Mutations in an antibody Fv against a DUF3846 domain-containing protein

The binder covered a largely acidic surface of a DUF3846 domain-containing protein from Burkholderiaceae, made up of an exposed strand, neighboring loops and short helical stretches. All structures and binding outcomes here came from a model, and none was measured.

Target sequence: MAGDTTSGVHMAEILGIDASRRPIVFTRYETENLDLLQGAVDGDISVRKLGDGRFLVLNEDGELRQLPLNALATALLGESVFGTVVLLTGEEADKYL

Starting Fv: VH: QVQLVQSGAEVKKPGSSVKVSCKASGGNFRDYAMSWVRQAPGQGLEWMGWILVRFGKTNYAQKFQGRVIITADESSNTAYMELNSLKSEDTAVYYCAKGSYYYDDFYGVISIIAIHIWGQGTMVTVSS VL: DIVLTQTPLSLPVSLGDQASISCRSSQSWVDYRGRTFFHWYLQKPGQSPKLLIYKVSKRYSGVPDRFSGSGSGTDFTLKISRVEAEDLGVYFCSQNDENNRITFGAGTKLELK

Backbone model:
Amino acid sequence: MAGDTTSGVHMAEILGIDASRRPIVFTRYETENLDLLQGAVDGDISVRKLGDGRFLVLNEDGELRQLPLNALATALLGESVFGTVVLLTGEEADKYL
Amino acid sequence: QVQLVQSGAEVKKPGSSVKVSCKASGGNFRDYAMSWVRQAPGQGLEWMGWILVRFGKTNYAQKFQGRVIITADESSNTAYMELNSLKSEDTAVYYCAKGSYYYDDFYGVISIIAIHIWGQGTMVTVSS
Amino acid sequence: DIVLTQTPLSLPVSLGDQASISCRSSQSWVDYRGRTFFHWYLQKPGQSPKLLIYKVSKRYSGVPDRFSGSGSGTDFTLKISRVEAEDLGVYFCSQNDENNRITFGAGTKLELK
């Protein structure tokens, strides 16, 4: 990260139902970033704020689609979360939502 | 799996009240959006209201505003619907029904999506 | 409040027929993310209602692909490509309004000729 703090830096992770954590690379184009989030959760999104200021982006239809429980995301939020989710920092969440 | 089991049938006099219970098992009751929907004999479905258990927040159909009280007891995983000032027109099967919903904390929006789990129904008969 | 008008109120069919049920809403509403909360339910004789289609066209888990929903604005349609005996019953459309209140249509009875 030497000398470059403005481009290519991701502030988000894809959290799989298998507890995997993979970075997501955002572009400077906000419409493409929403598409990335929707692609990552495979559907329409809902956004929750965590107690530590991070945001959890989840599939709003996860329960209706009977997606598998995401144990890590459930523990982070304190309520049942289904399917793959994205963790975002609160500082720049408005750029991606 | 989520299951909803309702209290038994009731026969009531006009002017009285009824309180129907709905016990949930499975899932996390605190996460429920619980609707009450009634169906008069041979008639269609009529939504009465819902409660978001986590927040204790209710919303009632205009027709029932002032006559219906929907509550939830987290300690017993049970939702209740109380209908006051009963009339013969209130004779119906009363369903509790769990819906899916989300809260978007970024935009401050609550959205109810769809009802997908239904109780077995409770017949309430109002007659003199 | 939203008013939902279903047509027809009764739909006699033979098994294997295609069936089509219409529902017209008194209000065209789309939320802040472009979603339409319009749904279809089936109530079989002697049973509680069951969800078939949510958000216009999405099949609920376990619903066969012979069921399809479509529509926009105020006009919505449920189609069954080949009616089976287990599909008989009363179909209800439903819509949520901007205040998360729910309305049901009057129902369409799908029955054998």

Residues are numbered sequentially along each chain, not by an antibody scheme. At the start, the heavy-chain CDR-H3 loop lay along the target strand from Ser46 to Lys49, while the light chain faced target Asp44, Glu60, Asp61 and Leu64. Each trial was compared with the working design, the best found up to that point.

Trial 1. Heavy-chain aspartate 104 to valine, heavy-chain histidine 116 to arginine and light-chain tyrosine 54 to arginine were together predicted to be very unfavorable for binding. The original residues had touched target Val47, Glu63 and Leu64, and Asp61 and Leu64, respectively. The variant could not be placed reliably on the target, so no single mutation could be blamed.

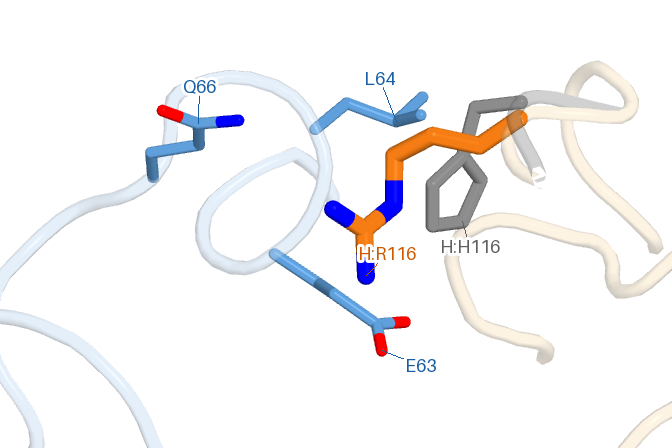
Heavy-chain histidine 116 to arginine, laid onto the earlier pose near target Glu63, Leu64 and Gln66, with the old side chain gray, the new one orange and target residues blue. The close-ups each come from a single predicted structure, whose polar contacts are dashed; the text counts only contacts that most of the models share.

Trial 2. The variant with heavy-chain tyrosine 102 to phenylalanine was predicted to bind more favorably than the working design, and replaced it. Both CDR-H3 rings rested against target Ser46 and Glu60, and light-chain Lys55 now pressed closer to target Asp61. The tyrosine hydroxyl had shown no hydrogen bond to the target, so removing it may have avoided burying an unpartnered polar group.

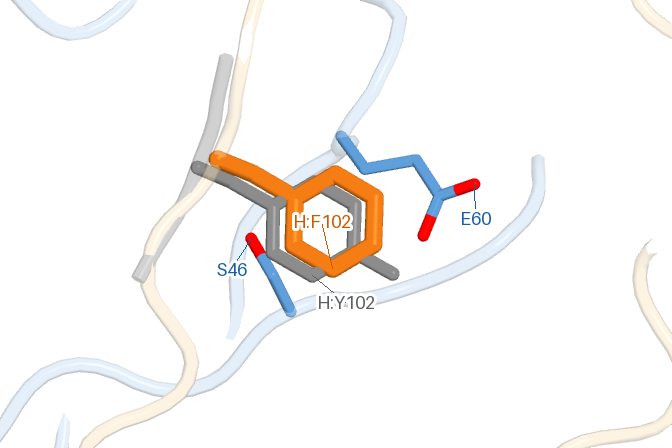
Heavy-chain tyrosine 102 to phenylalanine, beside target Ser46 and Glu60.

Trial 3. The predicted consequence of light-chain lysine 55 to asparagine was weakened binding. This CDR-L2 lysine had formed salt bridges with target Asp44, Glu60 and Asp61, whereas the shorter, neutral asparagine only grazed Glu60. Light-chain Tyr54 and Lys58 made new polar contacts with target Asp61, but these apparently could not replace a positive charge amid the acidic cluster.

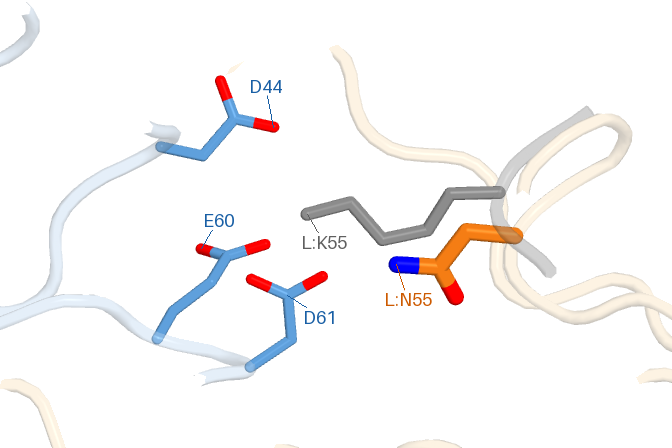
Light-chain lysine 55 to asparagine, with target Asp44, Glu60 and Asp61.

Trial 4. Against the working design, heavy-chain arginine 54 to lysine, heavy-chain serine 100 to leucine and light-chain arginine 35 to histidine gave much weaker predicted binding. The lysine kept the salt bridge to target Glu79 but approached the like-charged target Arg48. The leucine lost serine's hydrogen bond to target Glu63. The histidine hydrogen-bonded to target Asp44 and Glu60, but gave up the Glu60 salt bridge and a bond to the Ile45 backbone. Any of these could have contributed.

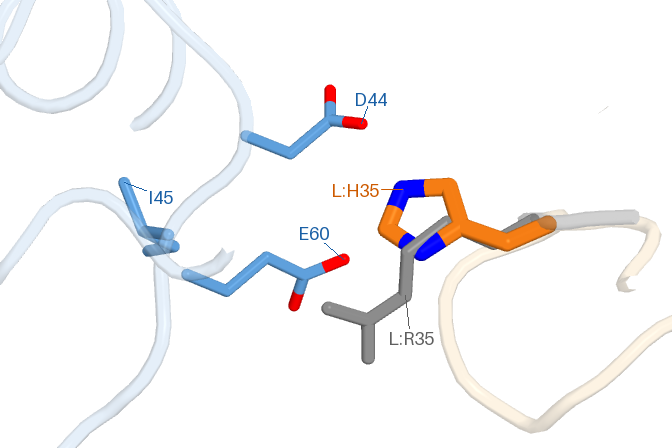
Light-chain arginine 35 to histidine, with target Asp44, Ile45 and Glu60.

Trial 5. With light-chain serine 61 to tyrosine, predicted affinity stayed about level, and the serine was kept. The CDR-L2 serine had hydrogen-bonded to target Gln66, while the tyrosine simply leaned against it. That bond therefore seemed to add little, or the larger ring made up for it.

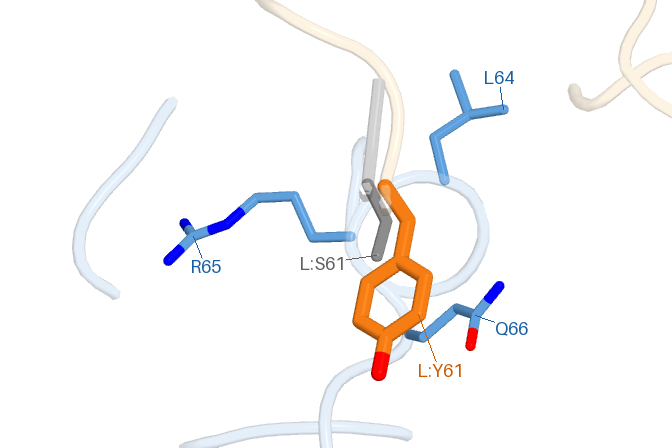
Light-chain serine 61 to tyrosine, near target Leu64, Arg65 and Gln66.

Trial 6. Heavy-chain tyrosine 103 to arginine was predicted to be favorable for binding and entered the working design. The CDR-H3 tyrosine had only lain against target Arg48. Arginine kept that contact, formed a salt bridge with target Glu79, and hydrogen-bonded through its backbone to target Ser46 and Val47. A positive side chain probably suited this acidic surface well enough to outweigh repulsion from Arg48.

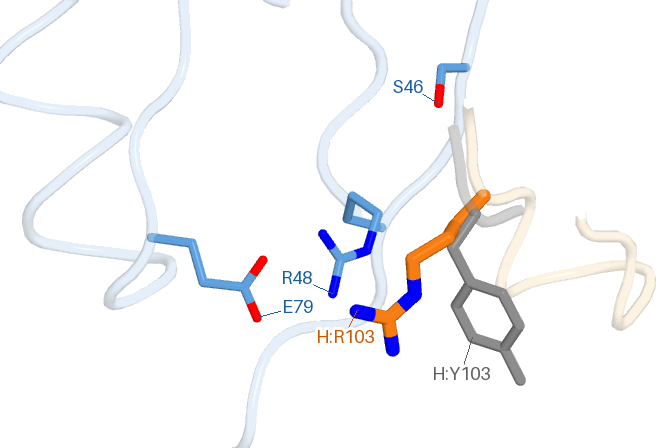
Heavy-chain tyrosine 103 to arginine, with target Ser46, Arg48 and Glu79.

Trial 7. The variant combining heavy-chain isoleucine 112 to leucine, heavy-chain histidine 116 to aspartate and light-chain phenylalanine 38 to leucine was computed to bind more favorably than the working design, and all three were carried forward. Neither leucine site touched the target consistently, before or after. The aspartate kept histidine's contact with target Leu64 but brought a negative charge near target Glu63. Elsewhere, heavy-chain Asp104 gained a hydrogen bond to the target Val47 backbone, and heavy-chain Ile113 reached target Asp61. CDR-H3 may have settled better, though no one mutation could be credited.

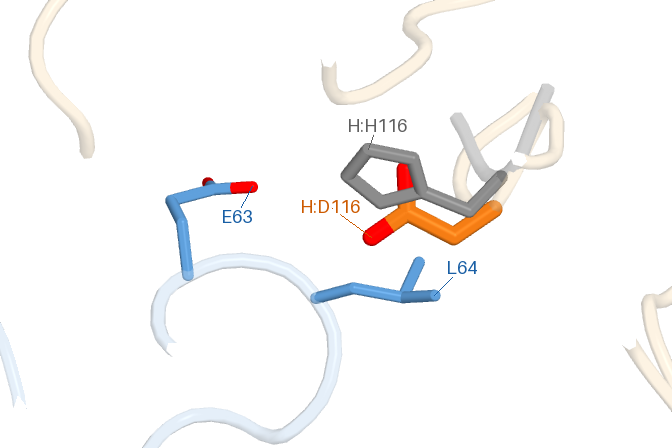
Heavy-chain histidine 116 to aspartate, beside target Glu63 and Leu64.

Trial 8. The computed consequence of heavy-chain arginine 54 to glycine, light-chain arginine 33 to leucine and light-chain tyrosine 54 to asparagine was greatly weakened binding. The old side chains had met target Glu79, Ile45, and Asp61 and Leu64, respectively. No dependable complex emerged for the variant. Losing two positive charges and an aromatic ring at once plausibly removed too much support.

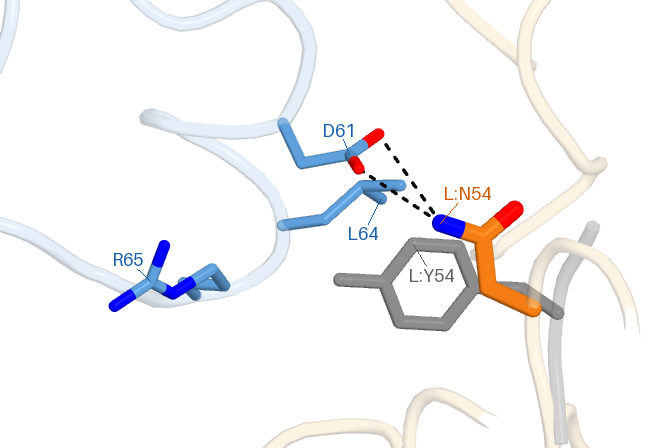
Light-chain tyrosine 54 to asparagine, with target Asp61, Leu64 and Arg65.

Trial 9. Relative to the working design, heavy-chain aspartate 104 to tyrosine gave weaker predicted binding. The tyrosine extended contact from target Ser46 and Val47 to Ile45, but lost aspartate's hydrogen bond to the Val47 backbone. Heavy-chain Phe106 also left target Val47, and light-chain Arg35 lost its bond to the target Ile45 backbone. A small hydrogen-bond acceptor seemed to suit this strand better than a bulky ring.

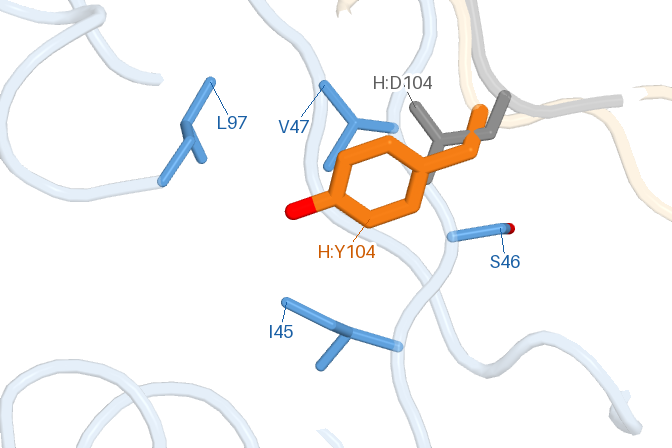
Heavy-chain aspartate 104 to tyrosine, with target Ile45, Ser46, Val47 and Leu97.

Trial 10. For heavy-chain tyrosine 32 to leucine, modelled affinity held roughly steady, and the mutation was not adopted. Neither side chain at this CDR-H1 position made lasting contact with the target, which probably explained the tolerance.

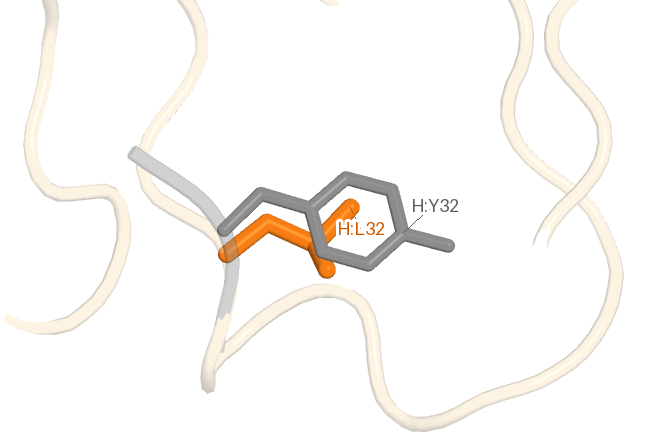
Heavy-chain tyrosine 32 to leucine, with no target residue near enough to draw.

Trial 11. Light-chain tyrosine 54 to methionine was computed to be unfavorable for binding. At this framework position, both side chains lay against target Asp61 and Leu64. However, heavy-chain Lys98 and Ser100 lost their salt bridge and hydrogen bond to target Glu63. The rigid tyrosine may have held this part of the interface in place better than flexible methionine.

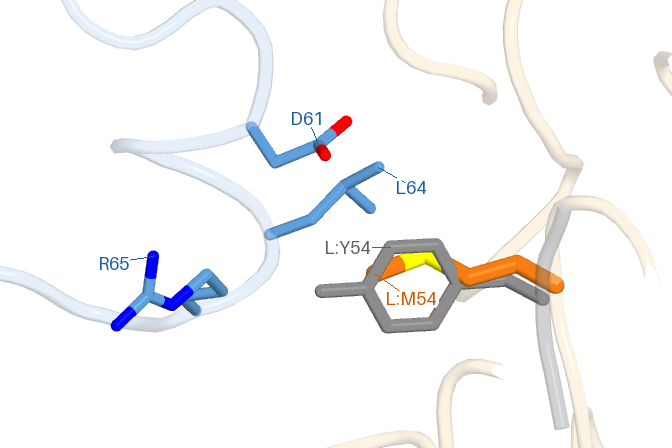
Light-chain tyrosine 54 to methionine, near target Asp61, Leu64 and Arg65.

Trial 12. The variant with heavy-chain arginine 103 to lysine was predicted to bind about as favorably as the working design, which kept its arginine. Lysine still lay against target Arg48 but formed no salt bridge with target Glu79. This suggested that a long, positive side chain mattered more in trial 6 than that particular ion pair.

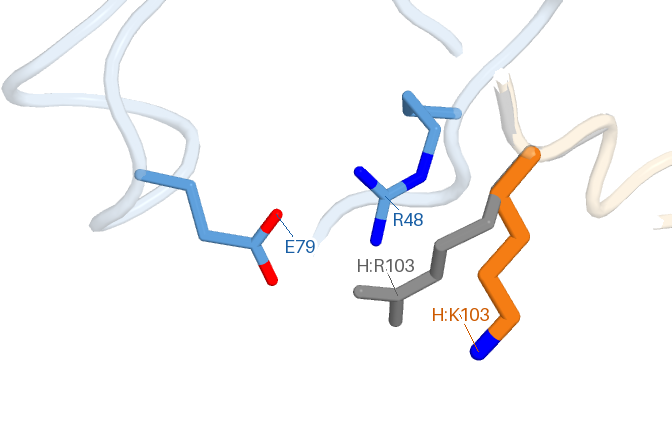
Heavy-chain arginine 103 to lysine, with target Arg48 and Glu79.

Trial 13. The predicted result of heavy-chain phenylalanine 102 to tyrosine was sharply weakened binding. This reversal of trial 2 left the ring against target Ser46 and Glu60. Yet heavy-chain Asp104 and Phe106 lost their respective hydrogen bond and contact with target Val47, and heavy-chain Ser100 lost its bond to target Glu63. Despite new contacts elsewhere, the hydroxyl appeared to unsettle CDR-H3.

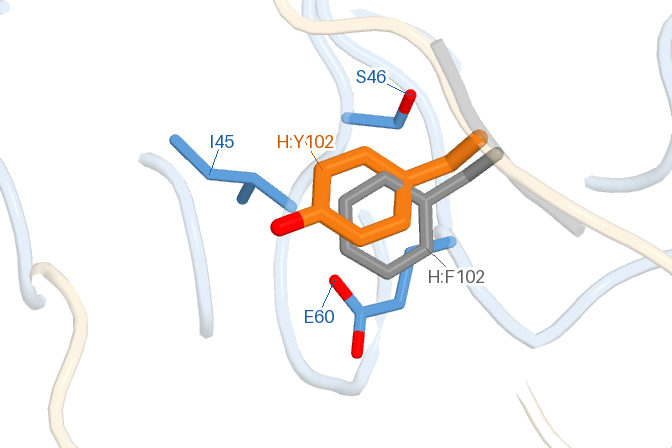
Heavy-chain phenylalanine 102 to tyrosine, near target Ile45, Ser46 and Glu60.

Trial 14. Compared with the working design, light-chain arginine 33 to tyrosine was predicted to bind more weakly. Both CDR-L1 side chains touched target Ile45, and the arginine had formed no salt bridge, so the direct contacts did not explain the loss. Its charge may have helped at longer range, or the cost may have been indirect, since heavy-chain Phe106 slipped away from target Phe55.

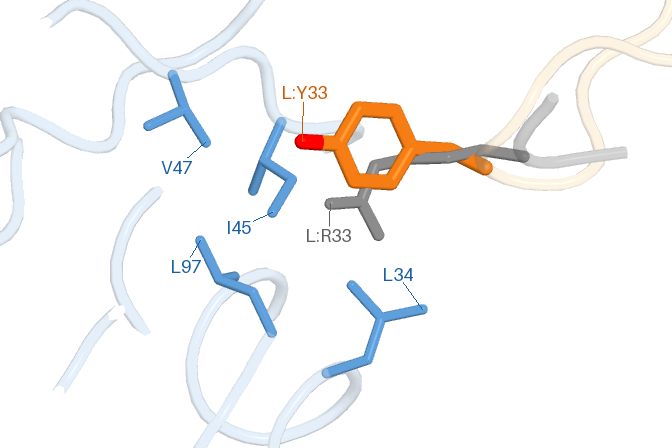
Light-chain arginine 33 to tyrosine, with target Leu34, Ile45, Val47 and Leu97.

Trial 15. With heavy-chain phenylalanine 102 to leucine, light-chain tyrosine 54 to phenylalanine and light-chain tyrosine 60 to histidine, predicted affinity fell steeply. The leucine kept target Glu60 but no longer reached Ser46, and heavy-chain Asp104 lost its bond to the target Val47 backbone. Both new light-chain rings still touched target Leu64, and the phenylalanine also kept Asp61. The leucine was a plausible cause, but was never tested alone.

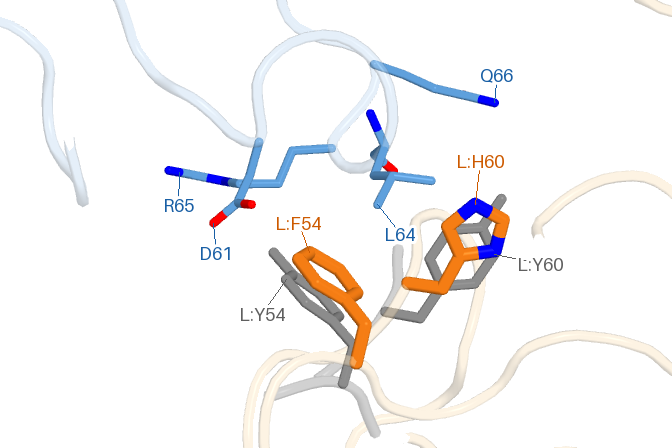
Light-chain tyrosine 54 to phenylalanine and tyrosine 60 to histidine, with target Asp61, Leu64, Arg65 and Gln66.

The best design overall came from trial 7. It carried heavy-chain Phe102, Arg103, Leu112 and Asp116 and light-chain Leu38, and was predicted to bind far better than the start, with a confidently modelled interface.

Final Fv: VH: QVQLVQSGAEVKKPGSSVKVSCKASGGNFRDYAMSWVRQAPGQGLEWMGWILVRFGKTNYAQKFQGRVIITADESSNTAYMELNSLKSEDTAVYYCAKGSYFRDDFYGVISLIAIDIWGQGTMVTVSS VL: DIVLTQTPLSLPVSLGDQASISCRSSQSWVDYRGRTFLHWYLQKPGQSPKLLIYKVSKRYSGVPDRFSGSGSGTDFTLKISRVEAEDLGVYFCSQNDENNRITFGAGTKLELK

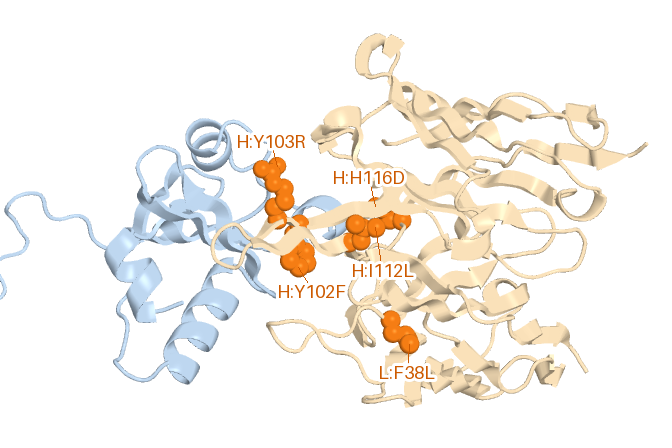
The final complex, with the target pale blue, the binder pale orange and side chains that differ from the start as orange spheres.

The predictions favored a CDR-H3 fitted closely to the target strand, with phenylalanine at heavy-chain 102, arginine or lysine at 103, and a small hydrogen-bond acceptor such as aspartate at 104. Heavy-chain Asp105 paired with target Arg48, and heavy-chain Phe106 covered target Val47, Phe55, Ala93 and Leu97, although neither was varied.

Around the strand, the predictions favored positive charge facing the acidic loops, most clearly light-chain Lys55 and probably light-chain Arg35, along with light-chain Arg33 beside target Ile45 and light-chain Tyr54 over target Asp61 and Leu64. Heavy-chain 32 and light-chain 61 tolerated the substitutions tried. The changes to avoid were a ring hydroxyl at heavy-chain 102, a bulky ring at heavy-chain 104, methionine at light-chain 54, and neutral replacements for the light chain's basic contact residues.